Researcher: The target is a DUF4325 domain-containing protein from unclassified Methanimicrococcus: MVNILTNTLNICKIIDSEFAVSFENGEKVYSEIKREIGNHGKVILSFAGISKAIPAFFSFLILVPEDFEGSQIRDLIEFKDMSEDHENIIDMVIVHTQKYHQDPEAYNSTFGSMLEI

The starting antibody Fv, numbered sequentially along each chain, is: VH: EVKLLESGPGLVQPSQTLSLTCTVSGFDIEFRIVSWVRQPPGKGLEWIAAIMFFGDEDYNSALKSRLSINRDTSKSQVFLKMNSLQTEDTAIYFCTRVTLVSSKIYWGPGTMVTVSS VL: DIQMTQSPPSLSASLGDKVTITCQASQDIRKRLAWYQQKPGKAPRQLIRYRSQLELGTPSRFSGSGSGRDFSFSISNVASEDIASYYCLQLYGPLTFGAGTKLEIK

Computed backbone of the complex, before any changes:
Amino acid sequence: MVNILTNTLNICKIIDSEFAVSFENGEKVYSEIKREIGNHGKVILSFAGISKAIPAFFSFLILVPEDFEGSQIRDLIEFKDMSEDHENIIDMVIVHTQKYHQDPEAYNSTFGSMLEI
Amino acid sequence: EVKLLESGPGLVQPSQTLSLTCTVSGFDIEFRIVSWVRQPPGKGLEWIAAIMFFGDEDYNSALKSRLSINRDTSKSQVFLKMNSLQTEDTAIYFCTRVTLVSSKIYWGPGTMVTVSS
Amino acid sequence: DIQMTQSPPSLSASLGDKVTITCQASQDIRKRLAWYQQKPGKAPRQLIRYRSQLELGTPSRFSGSGSGRDFSFSISNVASEDIASYYCLQLYGPLTFGAGTKLEIK
């Protein structure tokens, strides 16, 4: 691990809030994630200062395999400063992203859009 | 504090159905991955099944035809059923909570199941 | 499924020795590997997660390294309380364990 310039993105600073609960702010965070991965190959995403989050806020991560040549979320994004509730949300997004990309039609007919969670 | 406690029949006969219960506290099973792992006497550990968010189920492919997993979120209980028991199904059965993003597993103390005539 | 090939199946060591256990994955699992200690009659105890991160309460004489497909676990200065079986676990896909290594003290 020679390049230690991997930036840490702090969610609460990007959205100027302790509440990670809106689609608009979720998209803003994902735009920052894409930029950092494009520049540095990976990114660290910190939950420091976040008191509430919902799965829909992170639903844009379902696009990681499409945006990054089939990469998994965990290949490109390291998560830090998580509570147990935050870990649960990210695990849910990881699993559902894998299921979606294995068979999108079956996923949509069974679970609907992750953005509706 | 995360706790998991297995309960089961102890001794069962071949061809019967095994029913195991995992009762948990310290977390909400609706939002966590709960799994079962077994260990035959003197042998290694084998993952069996998991139940995940929204009741999604995942099974060890070699055992899938004999297994079902389900849960009662209001009672904080996860259930494992294994049909057509054989003597090689004799093992200690552990209930676990899995966190993928942090690569951490919480274990119950296990319950011994002996399959014998 | 991802297969984990763990070796050796058993080790005999003297107090104070350094021992090394290896696991090889059938495919690239990045750093999604944990190491477990299991004493007879007890549930497995996680010692190391994410390849090299010591769990709280794990003595510093334990270590892990590797990535991709090849992983190592070492105990420096083996003590009598280290008598146990040791297992690797991959968490990249559906969970699979190595076959285990039994450590005995001469």

Modeller: Every structure and outcome here is predicted, not measured.

Researcher: Is the mutant with heavy F31D and light Y92F predicted to outperform the starting design?

Modeller: It is, and it becomes the baseline. Heavy D31 still rests against target N88 and adds a backbone hydrogen bond to it. Light F92, lacking the hydroxyl, loses its hydrogen bond to target Q72 but keeps the packing. Neither replacement can be credited alone.

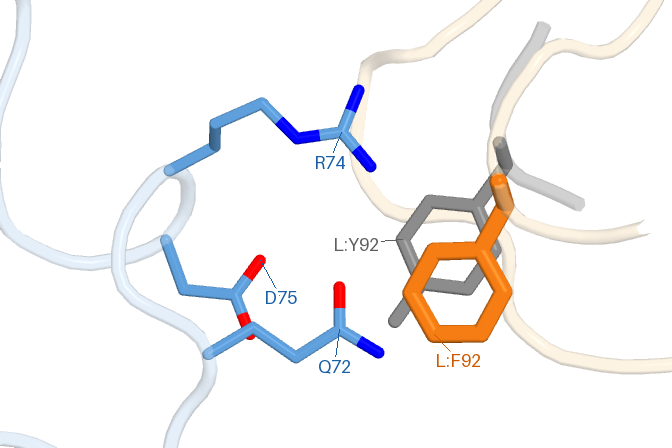
Light Y92F is shown with the old side chain gray, the new one orange, and target Q72, R74 and D75 blue. Throughout, dashed lines are the polar contacts of just the one model drawn; a bond that most other predictions lack is treated as absent in the text.

Researcher: Does light R32Q leave predicted affinity unchanged?

Modeller: No, predicted affinity rises, and this mutant is the new baseline. The arginine hydrogen-bonds to the backbone of target R74 but brings two positive charges close together. Neutral glutamine still touches and hydrogen-bonds to R74, so relief from repulsion is the likely benefit. Heavy D58 also gains a salt bridge to target K99.

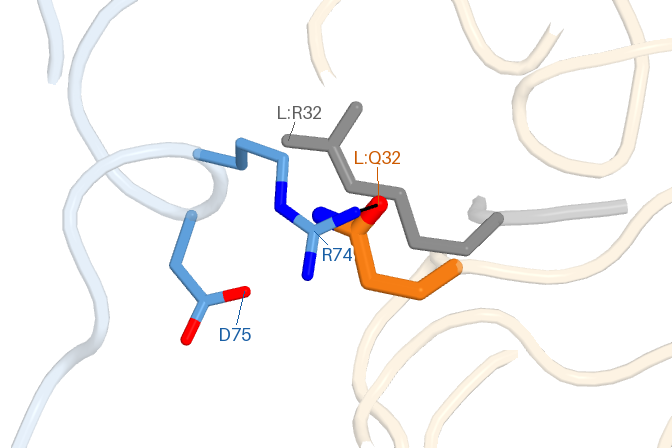
Light R32Q is shown beside target R74 and D75.

Researcher: How does heavy R32T with heavy L100H stack up against the baseline?

Modeller: Far behind in the predictions. Heavy R32 forms salt bridges with target E84 and E87, whereas threonine only grazes target N88. In CDR-H3, heavy H100 keeps the backbone hydrogen bond to target D91 and adds contacts with target R74 and V95. The lost charge pairing may matter, but so may the histidine.

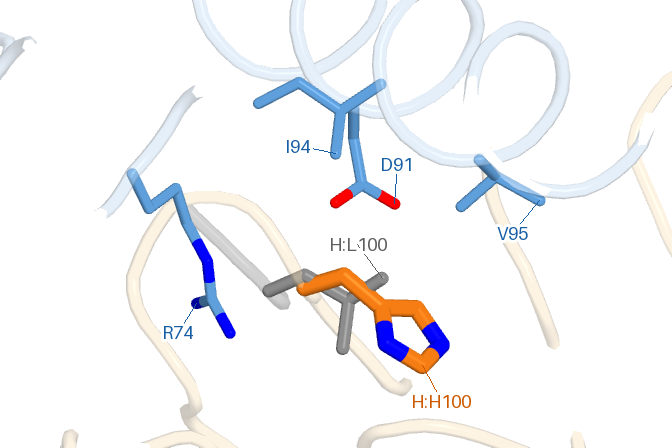
Heavy L100H is shown among target R74, D91, I94 and V95.

Researcher: Do heavy R32Y and V101E reduce predicted affinity?

Modeller: Yes, computed affinity falls sharply, and no reliable pose emerges. In the baseline, heavy V101 nestles against target F79, M82, I90 and I94, flanked by E87 and D91. Glutamate would plausibly be unwelcome in that greasy, acid-rimmed site, while tyrosine cannot form the salt bridges of heavy R32.

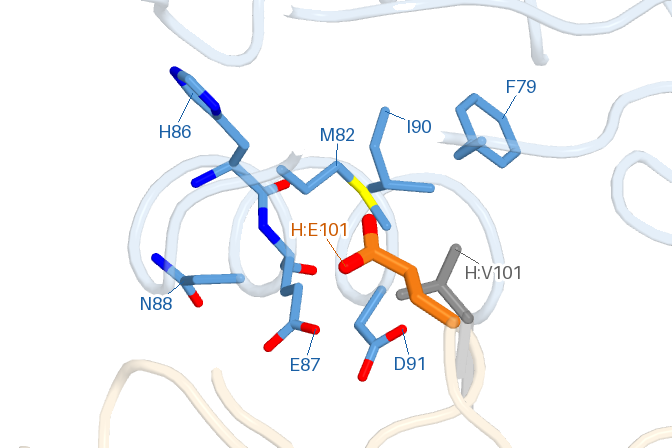
Heavy V101E, laid onto the earlier design's pose, is shown with target F79, M82, E87, I90 and D91.

Researcher: Is heavy D31L with heavy F53H worth pursuing?

Modeller: No, it is expected to bind worse. Heavy L31 touches target N88 as the aspartate does. In CDR-H2, heavy F53 lies against target D91, M92 and V95, and histidine loses V95. A smaller, more polar ring may cover this helix less well, though its effect is not isolated.

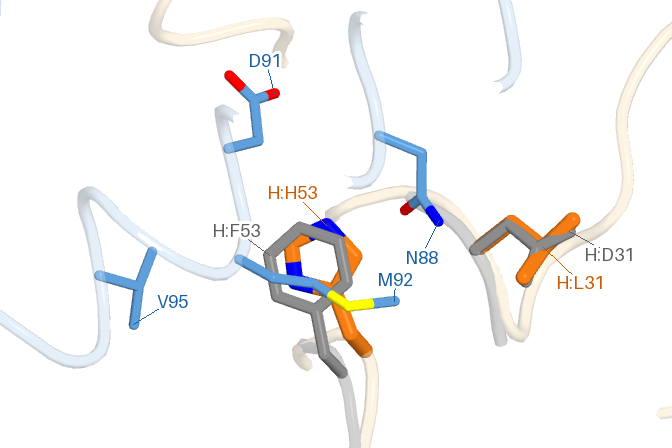
Heavy F53H and D31L are shown with target N88, D91, M92 and V95.

Researcher: Does heavy L100P outperform the baseline in the predictions?

Modeller: No, it is predicted to do far worse. Heavy L100 hydrogen-bonds to target D91 through its backbone. Proline has no amide hydrogen to donate and merely rests against D91, which probably explains much of the drop. Neighbouring heavy V101 also loses touch with target I94.

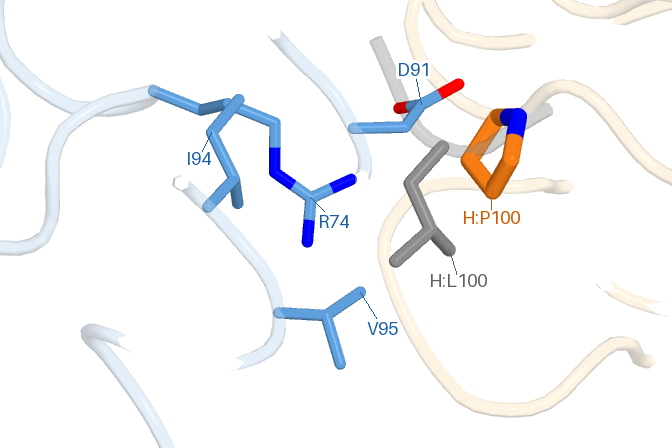
Heavy L100P is shown with target R74, D91, I94 and V95.

Researcher: Does heavy V101I leave modelled affinity intact?

Modeller: No, modelled affinity drops. Isoleucine keeps the hydrophobic contacts and the backbone hydrogen bond to target D91, but trades packing against D91 for contact with target R74. The site seems to suit valine's smaller size.

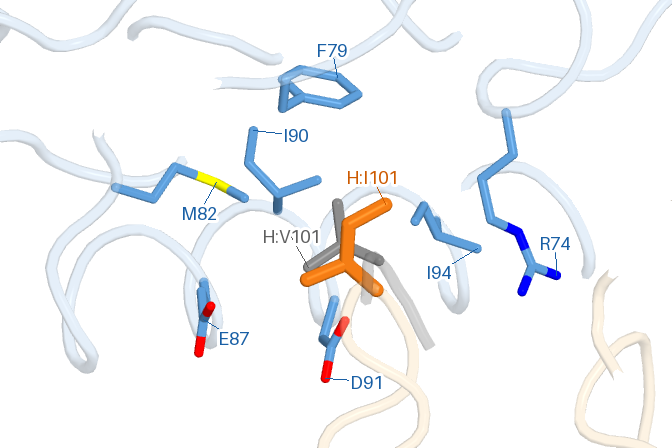
Heavy V101I is shown among target R74, F79, M82, I90, D91 and I94.

Researcher: Where does heavy D58I with heavy L100E stand against the baseline?

Modeller: Far behind in predicted binding, with no dependable pose. Isoleucine cannot keep the salt bridge from heavy D58 to target K99, and heavy E100 would put an acid near target D91. Either could be costly.

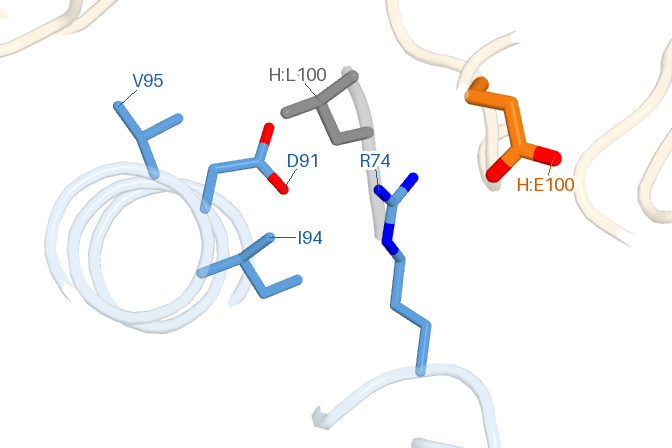
Heavy L100E, laid onto the earlier design's pose, is shown with target R74, D91, I94 and V95.

Researcher: Do heavy F53M and V101I together lower computed affinity?

Modeller: Yes, it is predicted to decrease. Methionine touches target D91, M92 and V95 as phenylalanine does, and isoleucine again reaches target R74. Since heavy V101I is unfavorable alone, it may account for the decline, leaving methionine's effect unclear.

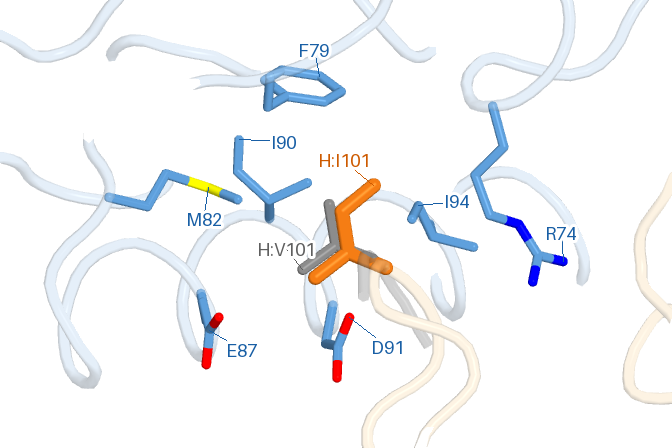
Heavy V101I is shown with target R74, F79, M82, E87, I90, D91 and I94.

Researcher: Is the mutant with heavy I33R and V98I worth taking further?

Modeller: No, its predicted binding is much worse, and it cannot be placed with confidence. Heavy I33 only brushes target V95, as heavy V98 does target D91, so these contacts explain little. Larger side chains might disturb the antibody's own loops.

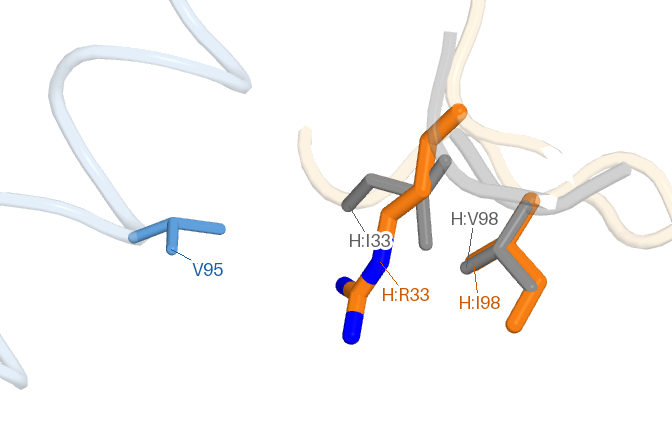
Heavy I33R and V98I are shown with target V95.

Researcher: Is heavy R97K with light L91Y expected to beat the baseline?

Modeller: No, it is predicted to fall far short. Lysine keeps the salt bridge to target E84, but light Y91 loses leucine's backbone hydrogen bond to target R74 and hardly contacts it. Salt bridges to target E87 and K99 vanish elsewhere, suggesting a wider shift that either replacement could cause.

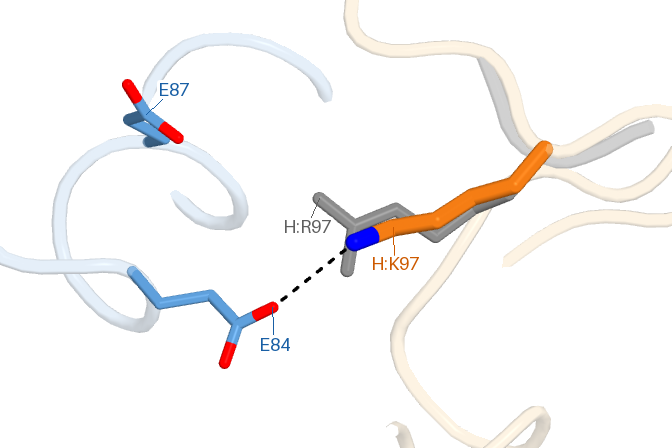
Heavy R97K is shown beside target E84 and E87.

Researcher: Do heavy D31K and T99V preserve predicted affinity?

Modeller: Yes, it is computed to be about the same, so the baseline stays. Lysine has only a glancing contact with target N88, where aspartate packs, and valine meets target E87 as threonine does. Heavy R32 loses its salt bridge to E87 without evident net cost.

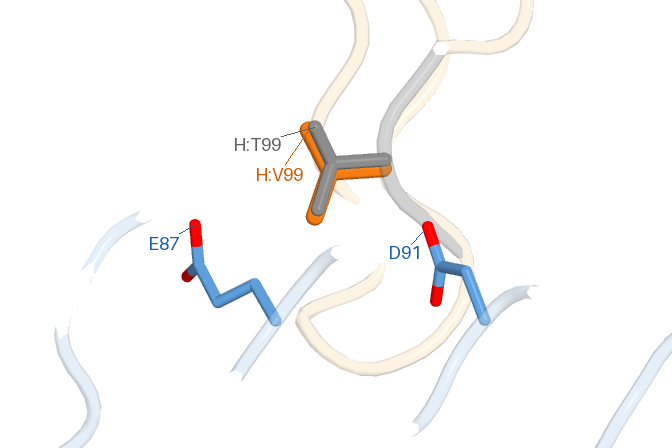
Heavy T99V is shown beside target E87 and D91.

Researcher: How does heavy R32I with heavy F54L compare with the baseline?

Modeller: Roughly level in the predictions, and neither is kept. Isoleucine gives up the salt bridges to target E84 and E87. Leucine retains target H96 and M114 and adds F111. Elsewhere, heavy F27, D56 and R97 gain contacts with target E84, H96 and N88, respectively. These may compensate, so heavy R32 is not indispensable.

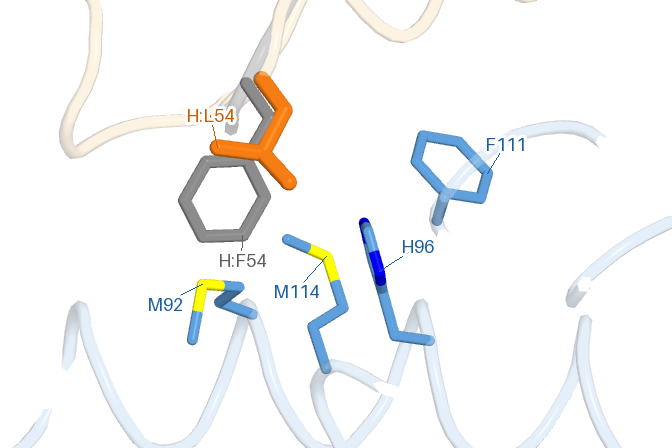
Heavy F54L is shown with target M92, H96, F111 and M114.

Researcher: Does light R30K weaken predicted binding?

Modeller: No, modelled affinity seems steady, and the baseline is unchanged. Lysine still touches target D75 but loses arginine's salt bridge to it, suggesting that this bridge contributes little.

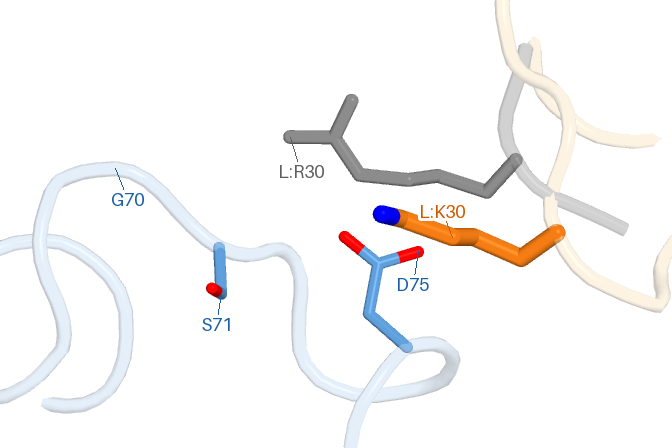
Light R30K is shown near target G70, S71 and D75.

Researcher: Is heavy D56E with light R30E worth pursuing?

Modeller: Yes, it is predicted to bind better and becomes the baseline. Heavy D56 touches only target F111, while the longer glutamate also reaches target H96 and K99, hydrogen-bonding to H96. Light E30 trades the salt bridge with target D75 for one with target K42, although the like charge of D75 remains close. The gain could come from either replacement or both.

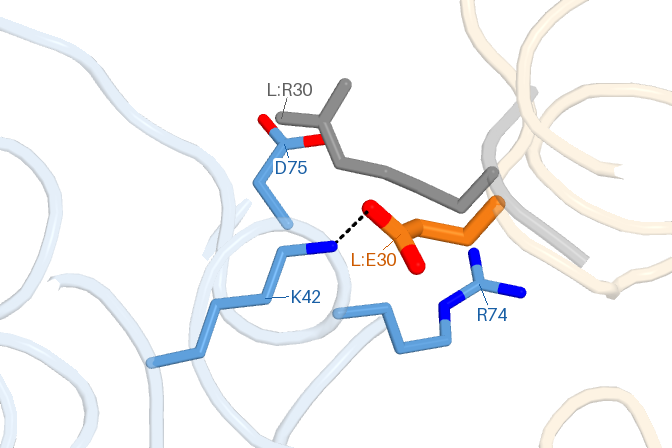
Light R30E, with the old binder laid onto the new pose, is shown near target K42, R74 and D75.

Researcher: Which design is best overall?

Modeller: That baseline, carrying heavy F31D and D56E with light R30E, R32Q and Y92F. It is predicted to bind far better than the start, with a confidently modelled interface. Its sequence is: VH: EVKLLESGPGLVQPSQTLSLTCTVSGFDIEDRIVSWVRQPPGKGLEWIAAIMFFGEEDYNSALKSRLSINRDTSKSQVFLKMNSLQTEDTAIYFCTRVTLVSSKIYWGPGTMVTVSS VL: DIQMTQSPPSLSASLGDKVTITCQASQDIEKQLAWYQQKPGKAPRQLIRYRSQLELGTPSRFSGSGSGRDFSFSISNVASEDIASYYCLQLFGPLTFGAGTKLEIK

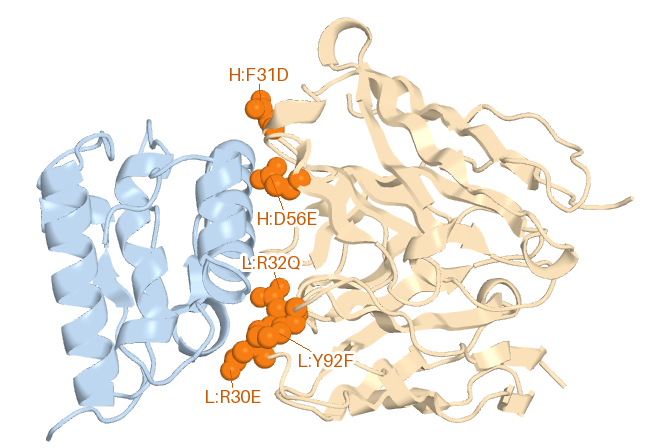
The whole final complex is shown with the target pale blue, the binder pale orange, and side chains that differ from the start as orange spheres.

Researcher: What does this target want from a binder?

Modeller: The predictions favor a compact hydrophobic centre: valine at heavy 101 against target F79, M82, I90 and I94, with the backbones of heavy 100 and 101 hydrogen-bonding to target D91. Nonpolar heavy M52, F53 and F54 cover the helix bearing target M92, V95 and H96.

Around that centre, they favor mostly complementary charges. Heavy R32 and R97 meet target E84, heavy E56 and D58 face target H96 and K99, and light E30 and K31 pair with target K42 and E78. Beside target R74, they prefer neutral glutamine to arginine at light 32, with backbone hydrogen bonds from light L91 and F92.

They argue against proline at heavy 100 and isoleucine at heavy 101. Less certainly, because the evidence comes from paired replacements, they also discourage acids at those two positions and extra bulk at heavy 33, heavy 98 or light 91.